Client: The target is a VOC domain-containing protein from Mycobacteriales, with this sequence: MSEYSAPAGAPIWFDLMSSDPAAAAEFYGRIFGWEVEGPPRDEFGGYQVFTKNGKRVAGLMPHMEGGGPSDVWSVYLRTDDPAVTAKSIEEAGGTVLVPAMDVGGEGTMMVAVDSAGATVGFWKPGTNAGFTEWGGHGSPYWFESQSKEYAKSVDFYEKVLGARIEPVGTGGDPDQAGPDEYGQVFLGDTSYSGIMNSAKLFPPEVPSFWQVYVYVDDVAATVAQVEQLGGAIVMAGEETPYGTLAAVRDPFGALFCLGHPPEGM

The starting minibinder is: MKFEDLDDLEFFKDLSSDPEEAKEIFKEIYKRVEEIKKDKSLSDEEKKKKMYELIKEYAKENPNPLVQFILNVVRIILLMS

Consultant: Every structure here, and every gain, loss or lack of change in stability, is a computed estimate rather than a measurement.

Client: In the binder's first helix, Asp5 rests against the target's Val234. What does Asp5Pro do?

Consultant: It is predicted to leave the stability of the complex about the same. Proline only grazes the target's Lys200 and Leu201. The binder's Leu6 gains a backbone hydrogen bond to Leu201, while its Met1 and Phe3 lose packing, so the trade may simply even out. The starting design stays.

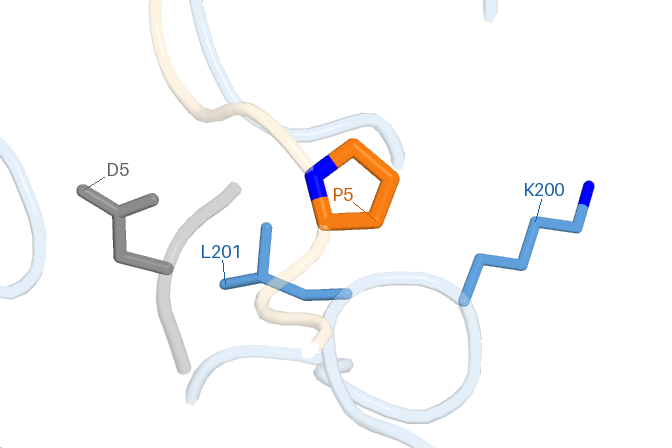
Asp5Pro near the target's Lys200 and Leu201, with the old binder laid onto the new pose, the old side chain gray, the new one orange and target residues blue. In every panel, a dashed line is a polar contact in that particular model; some don't hold up in repeat predictions, and the text doesn't count them.

Client: What about Phe12Leu/Arg75Lys? The binder's loop residue Phe12 lies against the target's Val206, Pro207, Phe209 and Leu255. Arg75, in helix 4, hydrogen-bonds to the target backbone at Gly45 and Pro62 and leans on Met64.

Consultant: No appreciable shift in stability is predicted. Leu12 just brushes Pro207, while Lys75 keeps the Gly45 bond and Met64 contact but loses the Pro62 bond. New contacts elsewhere, such as the binder's Ile76 on the target's Phe44, may compensate. Neither change is kept.

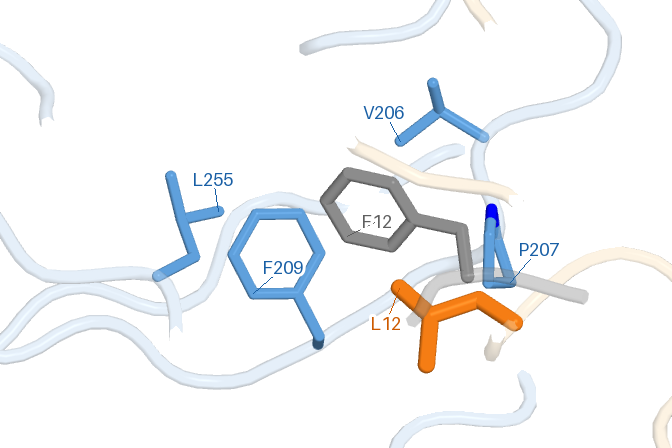
Phe12Leu with the target's Val206, Pro207, Phe209 and Leu255.

Client: Leu9, in the same binder loop, packs against the target's Arg249 and Leu255. How does Leu9Arg fare?

Consultant: The complex is predicted to be about as stable as before. Arginine leaves those partners and lies against the target's Glu205, without a salt bridge. This loop seems able to exchange one surface contact for another. Leucine stays.

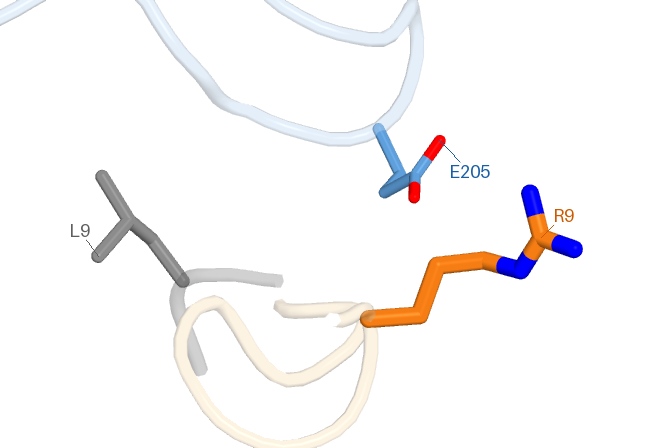
Leu9Arg beside the target's Glu205, with the old binder laid onto the new pose.

Client: And Asp5Glu/Ile76Met? Asp5 has its contact with the target's Val234, and Ile76 in helix 4 sits on the target's Gly45, Tyr47 and Met61.

Consultant: The predicted effect is neutral, so the starting design remains the best design so far. Glu5 finds no lasting partner, and Met76 meets the target's Tyr47 and Met109. Methionine plausibly preserves the hydrophobic character of that site, and both results at position 5 suggest that aspartate contributes little.

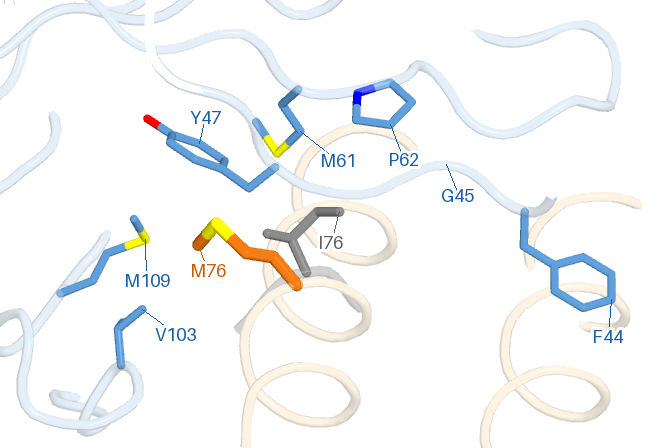
Ile76Met among the target's Phe44, Gly45, Tyr47, Met61, Pro62, Val103 and Met109.

Client: In helix 3, the binder's Lys56 only skims the target's Met64. In helix 4, Phe69 contacts the target's Met17, Pro69 and Val72. What happens with Lys56Tyr/Phe69Ile?

Consultant: This variant is predicted to destabilize the complex and is dropped. Its placement on the target is too uncertain to describe new contacts. A shorter, branched side chain may be a poor substitute for the flat ring at 69, but Tyr56 could also be responsible.

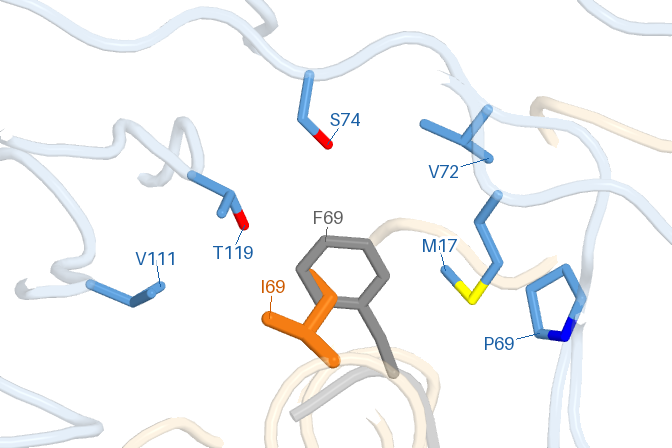
Phe69Ile with the target's Met17, Pro69, Val72, Ser74, Val111 and Thr119.

Client: The binder ends in Ser81, which lightly touches the target's Asp102 and Gly104. What of Ser81Met?

Consultant: It is predicted to destabilize the complex, so serine stays. There is no reliable binding geometry for this variant, and therefore no contacts to explain the result. A long hydrophobic side chain might be unwelcome at this polar edge, but that is a guess.

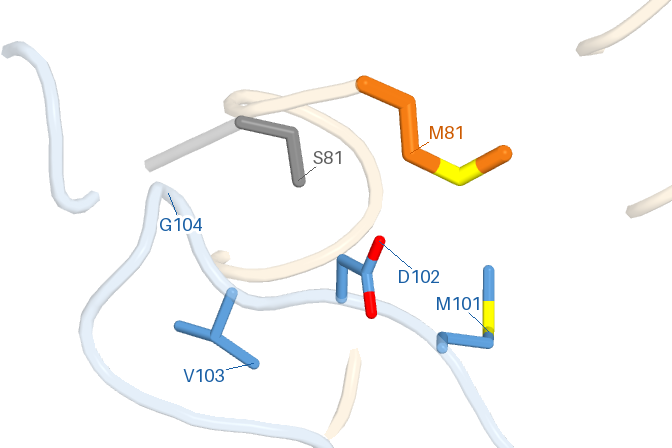
Ser81Met near the target's Met101, Asp102, Val103 and Gly104.

Client: Ile77, in binder helix 4, presses on the target's Met101, Val103 and Met109. What does Ile77Ala do?

Consultant: The change is predicted to stabilize the complex, and this becomes the best design so far. Alanine retains only Met101, but the binder's Ala59 now reaches the target's Met64, and its Leu66 reaches Thr119, though some other contacts fade. Removing bulk may let the helix settle more comfortably. A hydrophobic residue can touch several partners and still be too large for its place.

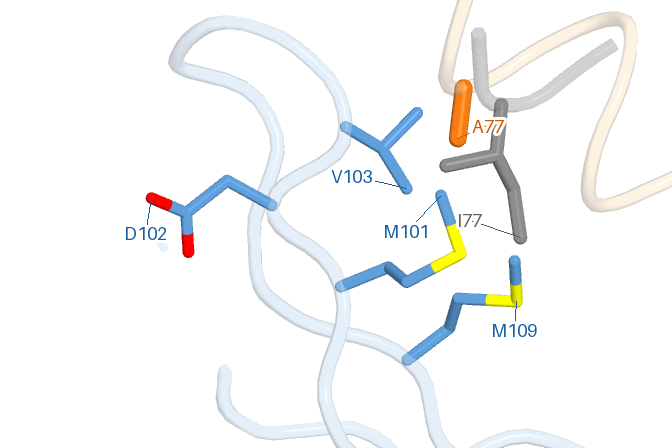
Ile77Ala with the target's Met101, Asp102, Val103 and Met109.

Client: On that design, what about Leu15Val/Phe69Tyr? The binder's loop residue Leu15 contacts the target's Val72 and Pro207, and Phe69 now sits among the target's Met17, Met61, Ser74, Val111 and Thr119.

Consultant: Together they are predicted to stabilize the complex, and both join Ala77 in the best design so far. The binder shifts position, and Val15 has no steady partner. Tyr69 stays against Ser74, Val111 and Thr119 and adds a hydrogen bond to the target's Tyr76. A ring with a polar tip plausibly suits this mix of hydrophobic and hydroxyl-bearing residues, although the two changes cannot be credited separately.

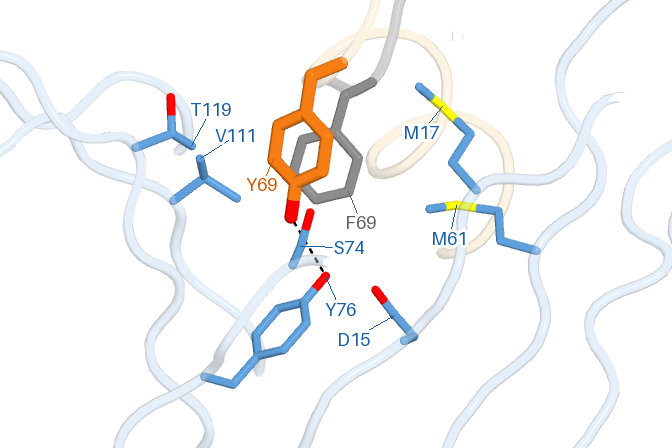
Phe69Tyr among the target's Asp15, Met17, Met61, Ser74, Tyr76, Val111 and Thr119.

Client: Leu78, also in helix 4, rests on the target's Met101. How does Leu78Tyr turn out?

Consultant: It is predicted to destabilize the complex, so leucine is retained. Tyrosine hardly reaches Met101, and the binder's Tyr52 loses the target's Met64. The rigid ring probably fits against the methionine less well than leucine does.

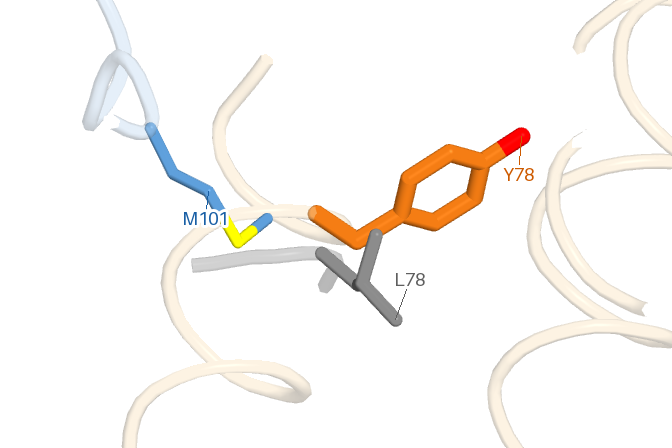
Leu78Tyr beside the target's Met101.

Client: Asn72 in that helix packs against the target's Met17 and Met64 and hydrogen-bonds to the Met64 backbone. What about Asn72Phe?

Consultant: This one is predicted to destabilize the complex severely, and it is discarded. The model gives no trustworthy placement, so the reason is an inference: phenylalanine cannot make that side-chain hydrogen bond, and its ring may crowd the site. Neighbouring methionines do not necessarily call for a hydrophobic partner.

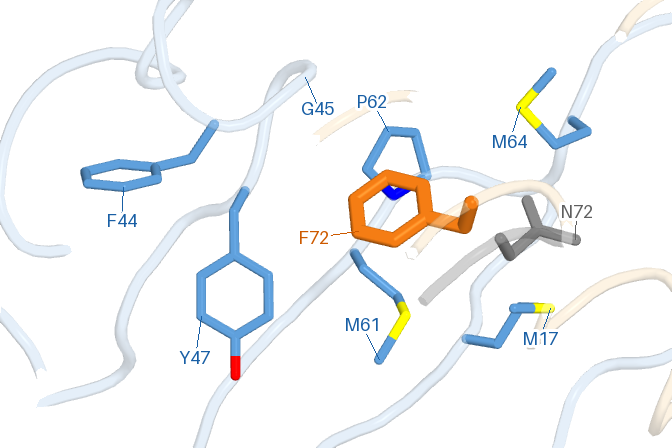
Asn72Phe with the target's Met17, Phe44, Gly45, Tyr47, Met61, Pro62 and Met64.

Client: Over in binder helix 2, Ala22 touches the target's Leu97. What does Ala22Ile do?

Consultant: Isoleucine is predicted to destabilize the complex, and alanine stays. Ile22 still meets Leu97, but the binder's Phe26, a helical turn away, loses the target's Val98, Pro99 and Met101. The extra bulk may prop the helix away from that strand, at a cost that new contacts elsewhere do not repay.

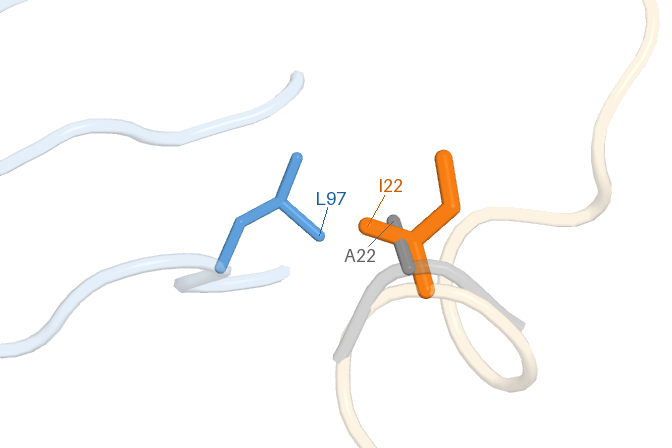
Ala22Ile beside the target's Leu97.

Client: And Gln68Ser/Ala77Arg, both in helix 4? Gln68 grazes the target's Gly67 and Gly68, and Ala77 sits on the target's Met101.

Consultant: The pair is predicted to destabilize the complex greatly and is not kept. Ser68 grazes the same glycines. Arg77 forms a salt bridge with the target's Asp15 and contacts Met101, Val103 and Met109, while the binder's Tyr69 loses the target's Ser74. Forcing a large charged group among hydrophobic residues may cost more than the bridge returns. That fits alanine's advantage over isoleucine, though Ser68 could share the blame.

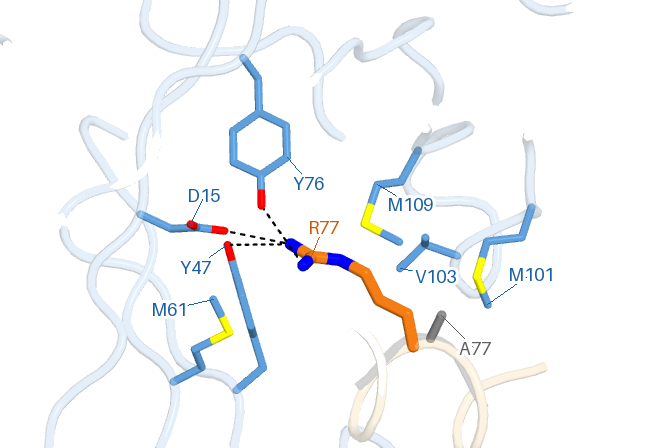
Ala77Arg among the target's Asp15, Tyr47, Met61, Tyr76, Met101, Val103 and Met109.

Client: Phe3, in binder helix 1, nestles against the target's Phe202, Met235, Ala247 and Cys257. What happens with Phe3Tyr?

Consultant: Predicted stability is essentially unchanged, and phenylalanine stays. Tyrosine keeps only Phe202, while the binder's Phe11 and Gln68 pick up the target's Pro69 and Gly68, respectively. The hydroxyl gains no hydrogen bond here, which may be why it brings no benefit.

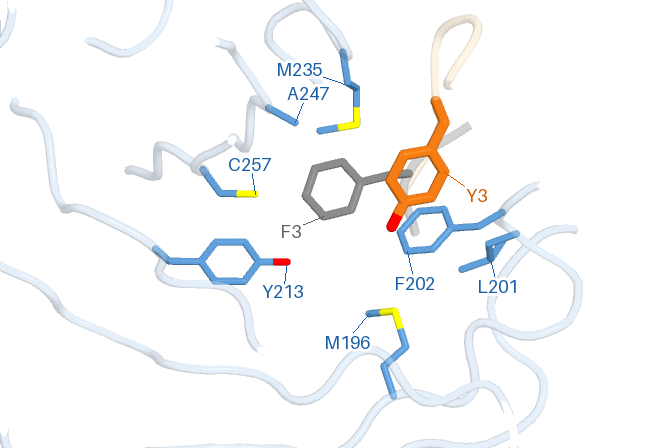
Phe3Tyr with the target's Met196, Leu201, Phe202, Tyr213, Met235, Ala247 and Cys257.

Client: What about Asp7Lys/Glu20Asp? Asp7, in helix 1, has no steady target partner in the best design so far, and Glu20, in helix 2, just brushes the target's Thr95.

Consultant: This variant is predicted to stabilize the complex, and both changes are kept. Lys7 lies against the target's Glu205, while Asp20 still only brushes Thr95. The binder's Tyr69 and Asn72 also gain contact with the target's Met61. Replacing a negative charge with a positive one near a glutamate is a plausible help, but no salt bridge is modelled and neither change is tested alone.

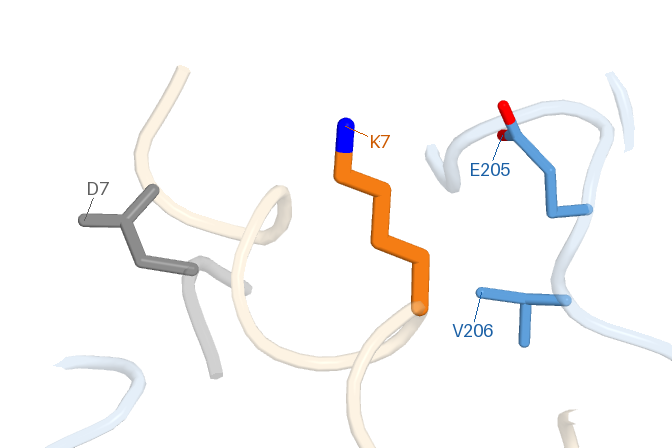
Asp7Lys near the target's Glu205 and Val206, with the old binder laid onto the new pose.

Client: Which design comes out best overall?

Consultant: That one, carrying Asp7Lys/Leu15Val/Glu20Asp/Phe69Tyr/Ile77Ala. It is predicted to form a far more stable complex than the starting design, and its interface is modelled with confidence. Its sequence is: MKFEDLKDLEFFKDVSSDPDEAKEIFKEIYKRVEEIKKDKSLSDEEKKKKMYELIKEYAKENPNPLVQYILNVVRIALLMS

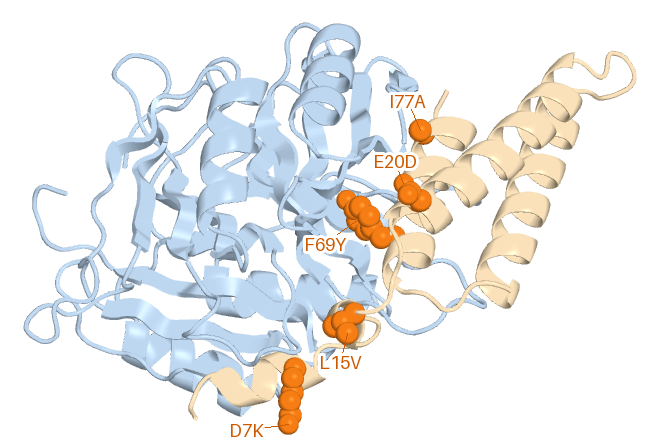
The whole final complex, with the target pale blue, the binder pale orange and side chains that differ from the start as orange spheres.

Client: So what does this target want from a binder?

Consultant: The predictions favor an interface built around binder helix 4. Position 69 appears to suit tyrosine, which in the final model packs near the target's Met17, Met61 and Val111 and hydrogen-bonds to Ser74 and Tyr76. Position 72 favors asparagine, bonded to the target's Met64 backbone, and Arg75 supplies further backbone bonds. Aliphatic side chains at binder positions 70, 73, 74, 76 and 78 cover the target's Tyr47, Met61, Leu97, Val98, Met101 and Met109, while 77 does best small.

In helix 2, the models favor a small residue at 22, with Phe26 lying on the target's Val98, Pro99 and Met101. The binder's Phe3, Leu6, Leu9 and Phe12 cover a second patch around the target's Phe202, Val206 and Leu255. That region seems more tolerant, and may welcome a positive charge at 7.

The predictions argue against extra bulk at binder positions 22 and 77, phenylalanine at 72, tyrosine at 78, methionine at 81 and, less certainly, losing the ring at 69. They favor side chains that let their neighbours stay seated over those that merely add contacts of their own.